# Side-chain substitutions in a minibinder against a DUF309 protein

The target was a DUF309 domain-containing protein from Roseobacteraceae.

Target sequence: MIDPDSGGRLPPHVYIPGQTPRHPENWFDAIKDSVTPDTKVEDLHQTDAFKTGLLYLKGGYFWECHEVLEAVWMQTPPASVEREMVQSLIQLANARLKILMGRPDAARRLCVMVDEHLQRCMPPQPILGLATEEVRGWLNAVRRELGQAI

Starting binder sequence: MIEDDFDDFDEFYKFYEKLYDKKIKYLKEKGYSKEEINKFKRKFKKLFFKEKKKGENSGKFDYEALIKFVNR

Structure prediction before any mutation:
């Protein structure tokens, strides 16, 4: 459920490539523009792009989550735990999207990548306001859906 | 086309990491101002999202425009 105090807007539908229409090209621009070259890494979790990305991930807007979190990713420092955290979130959204697209093998590969990124999210915690263990819980739920926890 | 390379986030973003991060490091080492570097960052990000959208539409990513921009 999207937090109404976040200021984020839900897209008019969930985009599933090959199944539903694409969003207007500029629909996410204002959200992505909340991240600028001057945005400090310690402030990334407060940007509209990051907060909306998490809301989209929780709300089932997986392509849209990926879209807005890319703006955050580009502002993370190379080889940083922040970059690893954002990559894990993007790939988790992508894995969930692949499930909706009927491509569970691709989703399983993406879950492996998520796990690898999370292993590189070393202390101190939190990273971008998230505990790595919390995100690992989200990954485990996706893996159980794919039958990997049996 | 159902075959797309979004499964290969790491390949596409690894290419961008090498190209973008390397250029930013070069500009800093050469003493470019923060303003000049931020101008490059904004232009590169616009080109990146443009080329990503083209690749999503065509099913094939073309890195040439990004390479040319960085090597100017």
């Amino acid at each position: 459920m999207i937090d109404p105090d976040s200021g984020g807007r839900l897209p008019p539908h969930v985009y599933i490539p090959g199944q539903t229409p694409r969003h207007p090209e500029n629909w996410f621009d204002a959200i992505k523009d909340s991240v600028t070259p001057d945005t400090k890494v310690e402030d990334l979790h407060q940007t509209d792009a990051f907060k909306t990305g998490l809301l989209y991930l929780k709300g089932g807007y997986f392509w849209e989550c990926h879209e807005v979190l890319e703006a955050v990713w580009m502002q993370t420092p190379p080889a940083s735990v922040e970059r690893e955290m954002v990559q894990s979130l993007i790939q988790l959204a992508n894995a969930r999207l692949k499930i909706l697209m009927g491509r569970p093998d691709a989703a399983r590969r993406l879950c492996v990548m998520v796990d690898e990124h999370l292993q590189r999210c070393m202390p101190p915690q939190p990273i971008l306001g998230l505990a790595t263990e919390e995100v690992r819980g989200w990954l485990n739920a996706v893996r159980r859906e794919l039958g990997q926890a049996i | 086309m159902i075959e797309d390379d979004f499964d290969d986030f790491d390949e596409f973003y690894k290419f961008y990491e090498k190209l973008y991060d390397k250029k930013i490091k070069y500009l800093k080492e050469k003493g470019y101002s923060k303003e000049e570097i931020n101008k490059f960052k904004r232009k590169f990000k616009k080109l990146f999202f443009k080329e990503k959208k083209k690749g999503e539409n065509s099913g094939k990513f073309d890195y040439e425009a990004l390479i040319k921009f960085v090597n100017r």

All structures and binding changes described here were predicted by computation, and none was observed in an experiment.

1. The substitution F49I altered helix 2 of the binder, where Phe49 lay against the target's Lys32, Glu70, Ala71 and Met74. It was predicted to weaken binding, and the starting design remained the running best. The variant could not be placed reliably on the target, so its contacts were uncertain. A short, branched side chain may have been a poor stand-in for the broad, flat ring.

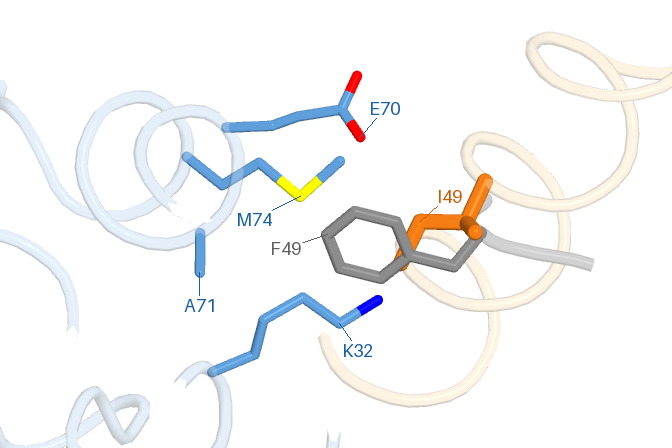
F49I beside target Lys32, Glu70, Ala71 and Met74, with the old side chain gray, the new one orange and target residues blue. The close-ups each come from a single predicted structure, whose polar contacts are dashed; a bond that most other predictions lack is treated as absent in the text.

2. N57K replaced an asparagine in binder helix 2 that only grazed target Arg22. The variant's predicted affinity increased, and it became the running best. The lysine lay along Arg22 and formed a salt bridge with target Glu25, which probably outweighed the proximity of like charges. Elsewhere, binder Asp4 gained contacts with target Tyr15, Pro17 and Arg22.

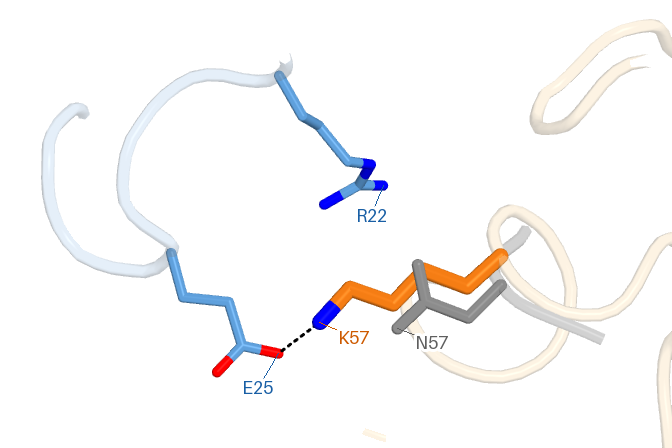
N57K with target Arg22 and Glu25.

3. D10E was examined in binder helix 1, where Asp10 hydrogen-bonded to target Gln87, Gln91 and His117 and rested on Met113. Modelled binding was essentially unaffected, and the substitution was not kept. Glutamate lost the bond to Gln87 but retained the others and lay against both Met113 and His117. Binder Lys45 gained a salt bridge, while the binder's N-terminal loop lost some contacts. The site appeared to accept a carboxylate at either length.

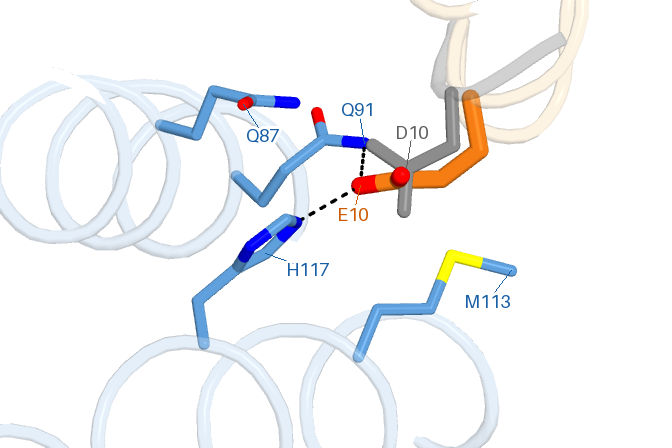
D10E with target Gln87, Gln91, Met113 and His117.

4. K45I changed a helix 2 lysine that hydrogen-bonded to the backbone of target Lys32 and Val35 and leaned on Met74. This substitution in the binder was predicted to weaken binding and was set aside. Isoleucine still met Met74, but its side chain had no donor to offer the target backbone, a likely source of the loss. Binder Asp5, Phe6 and Asp10 also gave up contacts.

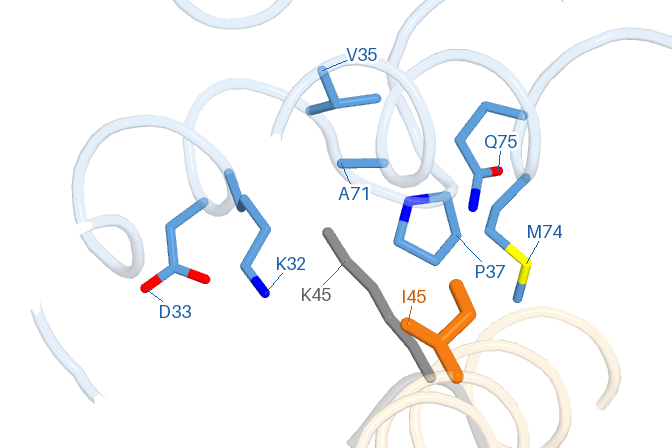
K45I amid target residues including Lys32, Val35 and Met74.

5. K57A truncated the binder lysine that ran alongside target Arg22 and paired with Glu25. The variant's computed affinity decreased, so Lys57 stayed. Alanine scarcely reached Arg22, the salt bridge vanished, and binder Asp4 lost the contacts it had gained in variant 2. This suggested that the earlier improvement came from adding lysine rather than merely removing asparagine.

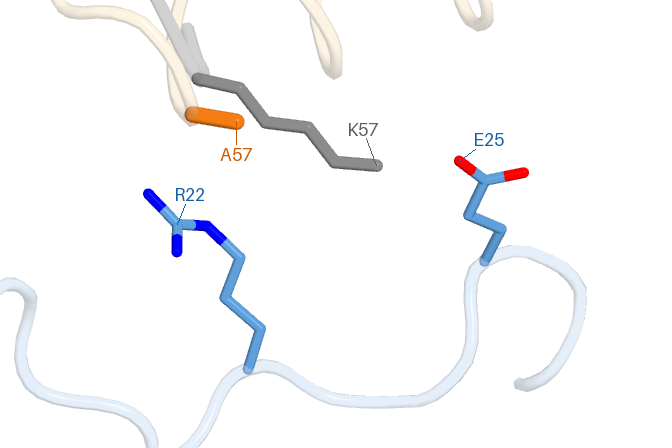
K57A with target Arg22 and Glu25.

6. Y13Q was examined in binder helix 1, where Tyr13 hydrogen-bonded to target His66 and Glu70 and pressed against Glu70 and Trp73. Predicted binding was diminished, and tyrosine was retained. Glutamine still touched Trp73 and found a hydrogen bond to target Gln87, but no longer engaged His66 or Glu70. Contacts in the binder's N-terminal loop also shifted. The site probably favored tyrosine's combination of ring surface and a far-reaching hydroxyl.

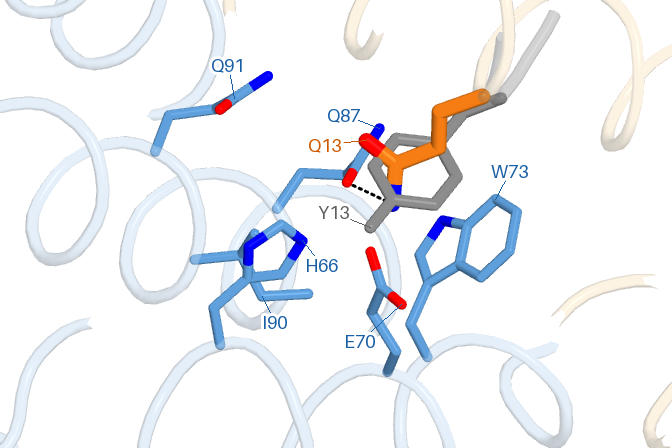
Y13Q amid target residues including His66, Glu70, Trp73 and Gln87.

7. Y20W enlarged a tyrosine in binder helix 1 that made only glancing contact with target Met74. It was predicted to weaken binding and was not carried forward. Tryptophan touched Met74 just as lightly, so the interface contacts did not explain the decline.

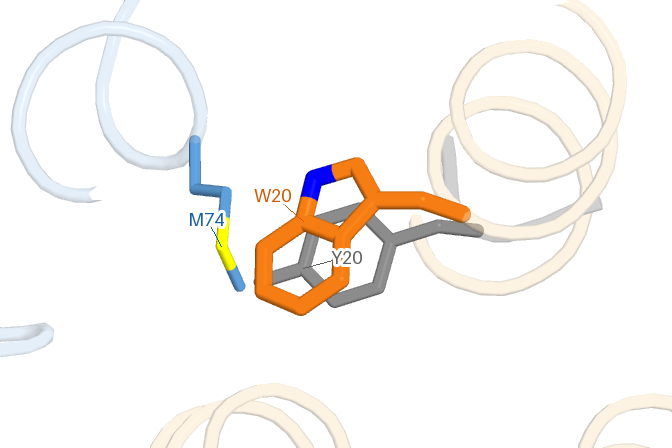
Y20W with target Met74.

8. K45F placed a ring where binder Lys45 had met target Met74 and bonded to the backbone of Lys32 and Val35. The variant's modelled affinity decreased, leaving the running best unchanged. Phenylalanine kept only the Met74 contact, and binder Phe6 lost its backbone hydrogen bond to target Lys98. As with isoleucine, nonpolar packing apparently could not replace the bonds made by the lysine amino group.

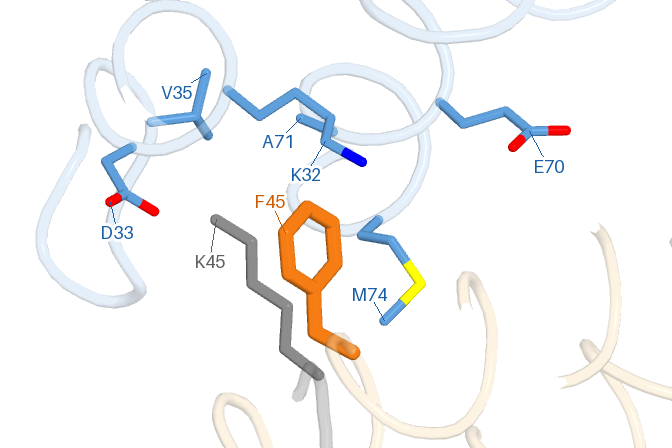
K45F amid target residues including Lys32, Asp33, Val35 and Met74.

9. F49Q was examined at the binder ring that covered target Lys32, Glu70, Ala71 and Met74. Predicted binding was greatly diminished, and the variant was dropped. No dependable bound arrangement emerged from which to read new contacts. A flexible, polar amide presumably lacked the shape and surface needed to cover this patch.

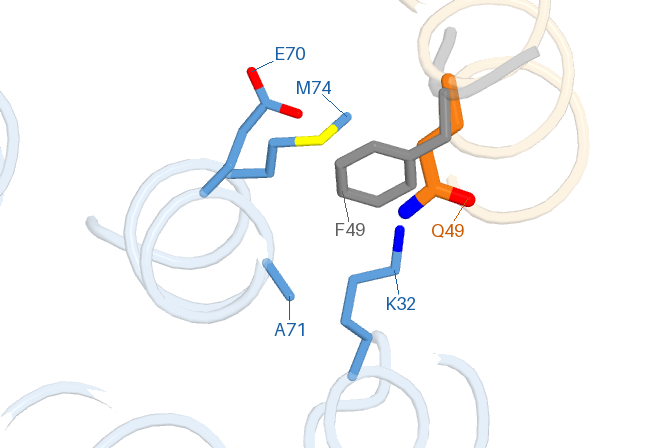
F49Q with target Lys32, Glu70, Ala71 and Met74.

10. D5W altered the binder's N-terminal loop, where Asp5 formed salt bridges with target Lys98 and Arg103 and touched Met101. It was predicted to leave binding about as it was, and was not adopted. Tryptophan found no consistent partner. Binder Asp4, however, left target Tyr15, Pro17 and Arg22 and paired with Lys98, while binder Phe6 settled against target His66. The acidic loop seemed able to compensate by rearranging.

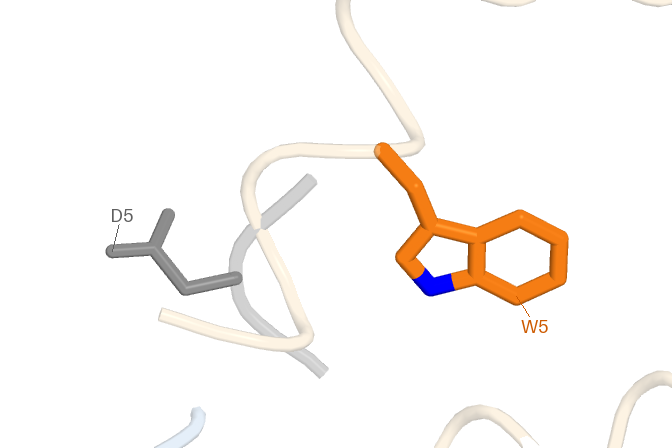
D5W, with the old binder overlaid on the new pose and no target residue near enough to draw.

11. N38L replaced an asparagine in binder helix 2 that rested on target Pro37 and hydrogen-bonded to target Asp38. The variant's predicted affinity decreased, and asparagine was kept. Leucine preserved the proline contact but could not make the hydrogen bond. That loss plausibly contributed, although distant contacts made by binder Asp5, Phe6 and Asp10 also disappeared.

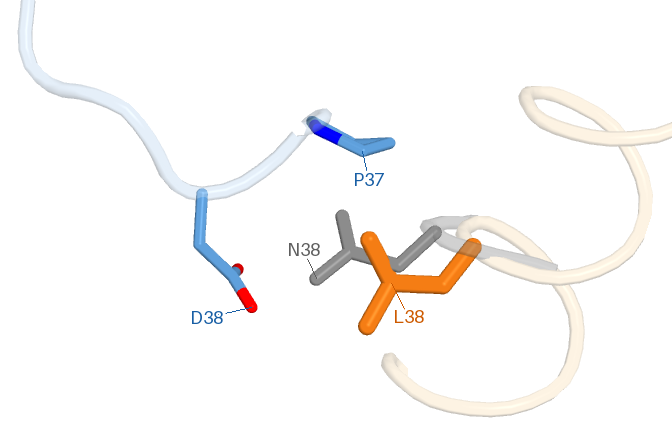
N38L with target Pro37 and Asp38.

12. Y20A was examined next, removing the binder ring that just brushed target Met74. Computed binding was sharply diminished, and Tyr20 was retained. The complex could not be modelled with confidence, and so slight an original contact did not account for the effect. Together with Y20W, the result hinted that tyrosine's particular fit helped hold the binder's own helices in place.

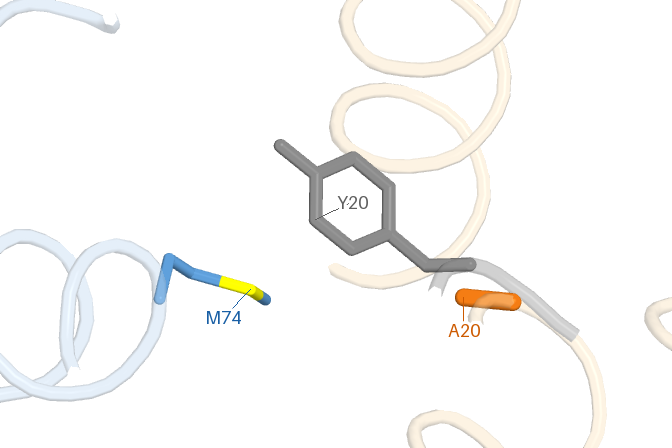
Y20A with target Met74.

13. E17V changed a glutamate in binder helix 1 that lay against target Trp73 and Arg83 and formed a salt bridge with the arginine. It was predicted to weaken binding severely and was discarded. The variant's position on the target was uncertain. Valine has neither glutamate's reach nor its charge and is less suited to a helix, any of which could have mattered.

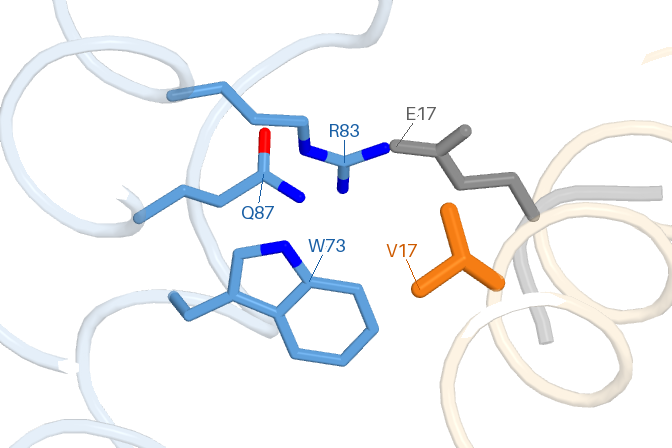
E17V with target Trp73, Arg83 and Gln87.

14. D21E lengthened an aspartate in binder helix 1 that touched target Pro78 and paired with Arg83. The variant's predicted affinity was roughly maintained, and the running best stood. Glutamate kept the proline contact without the salt bridge, while binder Glu17 shifted its packing from Arg83 to Pro78. The ion pair at position 21 thus appeared dispensable, at least with an acidic residue still present.

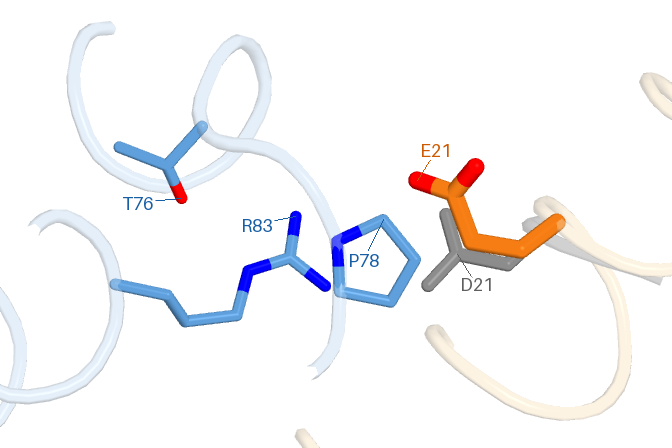
D21E with target Thr76, Pro78 and Arg83.

15. F49D was examined, putting a charge where binder Phe49 met target Lys32, Glu70, Ala71 and Met74. Modelled binding was diminished, and the substitution was not kept. Aspartate formed a salt bridge with Lys32 but sat close to the negatively charged Glu70 and gave up the ring's packing. Binder Asp4 also lost contacts. The new ion pair probably could not repay these costs.

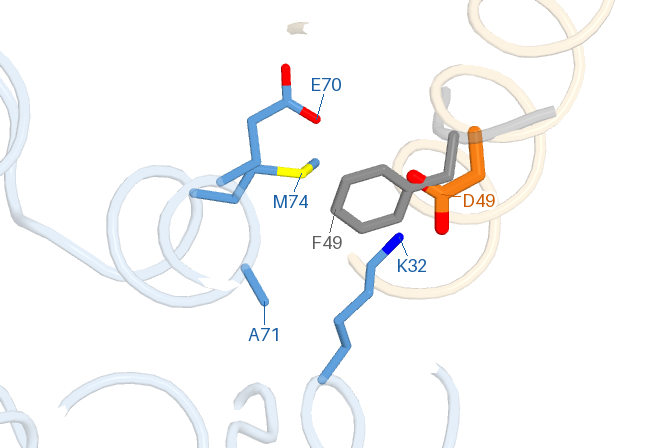
F49D with target Lys32, Glu70, Ala71 and Met74.

16. F49L exchanged the same binder ring, seated on target Lys32, Glu70, Ala71 and Met74, for an aliphatic side chain. It was predicted to weaken binding greatly, so phenylalanine stayed. No trustworthy placement on the target was obtained. Since leucine and isoleucine both fell short, hydrophobicity alone seemed insufficient, and the ring's size and flatness probably mattered. Why leucine fared worse than aspartate remained unexplained.

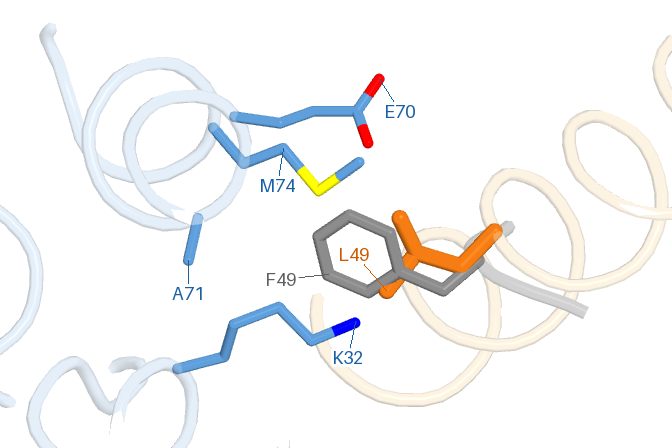
F49L with target Lys32, Glu70, Ala71 and Met74.

17. F44K replaced a phenylalanine in binder helix 2 that, in the running best, only skimmed target Met74. The variant's computed affinity was about maintained, and it was not adopted. Lysine made similarly marginal contact, while binder Lys45 gained a salt bridge with target Asp33 and binder Phe6 lost its backbone bond to target Lys98. Position 44 seemed peripheral enough to tolerate very different chemistry.

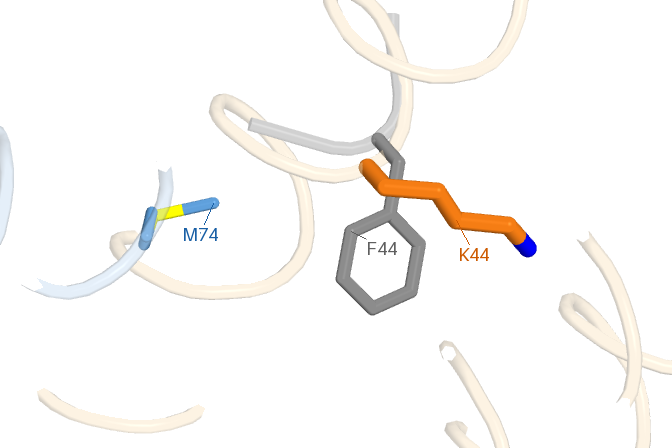
F44K with target Met74.

18. D10H was examined at the binder aspartate that bonded to target Gln87, Gln91 and His117 and touched Met113. Predicted binding was diminished, and aspartate was retained. Histidine kept the Met113 contact but none of the hydrogen bonds, and binder Asp4 switched partners to target Lys98. Given that glutamate had been tolerated, this polar cluster appeared to prefer a carboxylate acceptor.

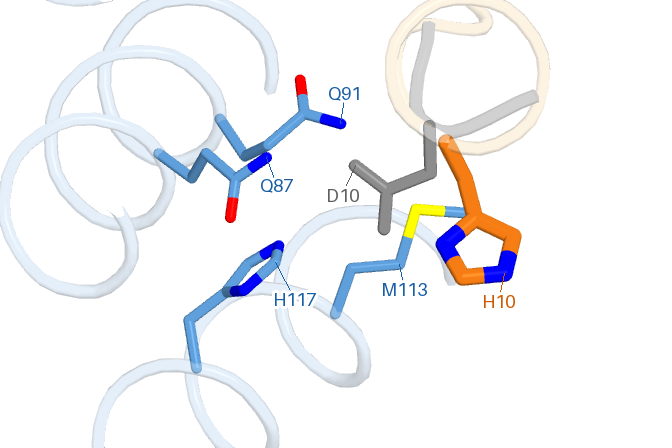
D10H with target Gln87, Gln91, Met113 and His117.

19. K53S shortened a lysine in binder helix 2 that bonded to the backbone of target Glu25 and paired with Glu67, but lay near the target's positively charged Lys32. It was predicted to strengthen binding greatly, and the variant became the running best. Serine hydrogen-bonded to target Arg22 and Glu25. Helix 1 contacts also changed: binder Phe9 traded target His66 for Leu110, binder Tyr13 met target Gln91, binder Glu17 bonded to target Trp73, and binder Tyr16 left target Trp73 and Met74. Relief of repulsion and a compact polar fit may have let the whole binder seat better.

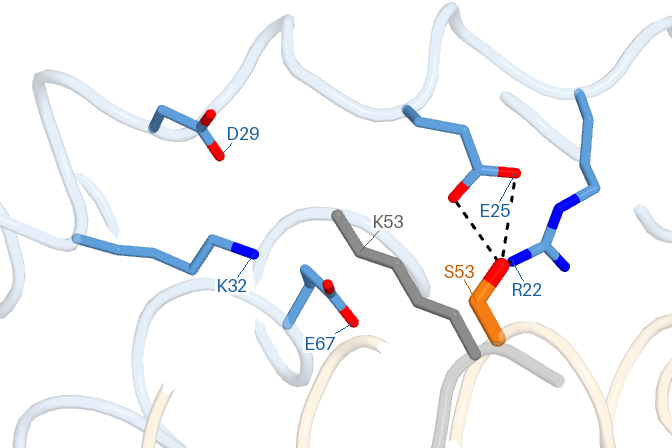
K53S amid target residues including Arg22, Glu25, Lys32 and Glu67.

The best design overall carried N57K and K53S. Its predicted binding was far better than that of the starting design, and its interface was modelled with confidence.

Final binder sequence: MIEDDFDDFDEFYKFYEKLYDKKIKYLKEKGYSKEEINKFKRKFKKLFFKEKSKGEKSGKFDYEALIKFVNR

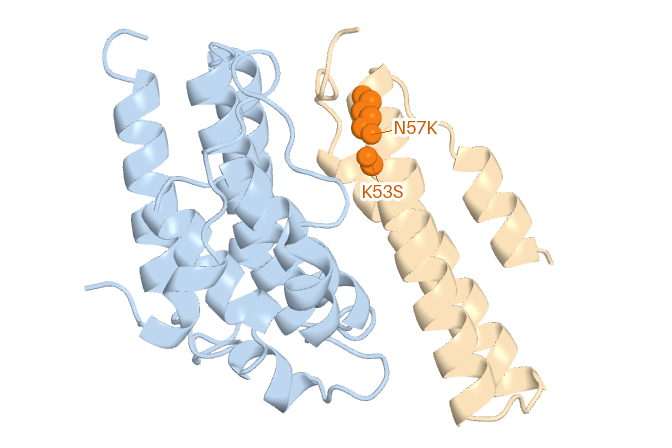
The final complex, with the target pale blue, the binder pale orange and the side chains that differ from the start as orange spheres.

On binder helix 2, the predictions favored phenylalanine at position 49, over the target surface around Lys32, Glu70 and Ala71. Flanking it, they favored polar side chains with specific partners: asparagine at 38 for target Asp38, lysine at 45 for the target backbone, and a small serine at 53 with a long lysine at 57 for target Arg22 and Glu25.

On helix 1, they favored a carboxylate at position 10 near target His117, tyrosine at 13 against target Glu70 and Trp73, and glutamate at 17 beside target Trp73 and Arg83. Tyrosine was also preferred at 20, despite its marginal contact. In the final model, binder Asp7 paired with target Lys98, Arg103 and Arg109, binder Phe48 covered target Trp73 and Met74, and binder Lys52 paired with target Glu67 and Glu70, although these positions were never varied. Binder positions 5, 21 and 44 each tolerated the substitution tried.

The predictions argued against replacing the binder's rings at 13, 20 and 49, trading its polar groups at 17, 38 and 45 for hydrocarbon, or removing its charge at 10 or 57. They also disfavored lysine at 53, where a salt bridge came with a nearby like charge on the target.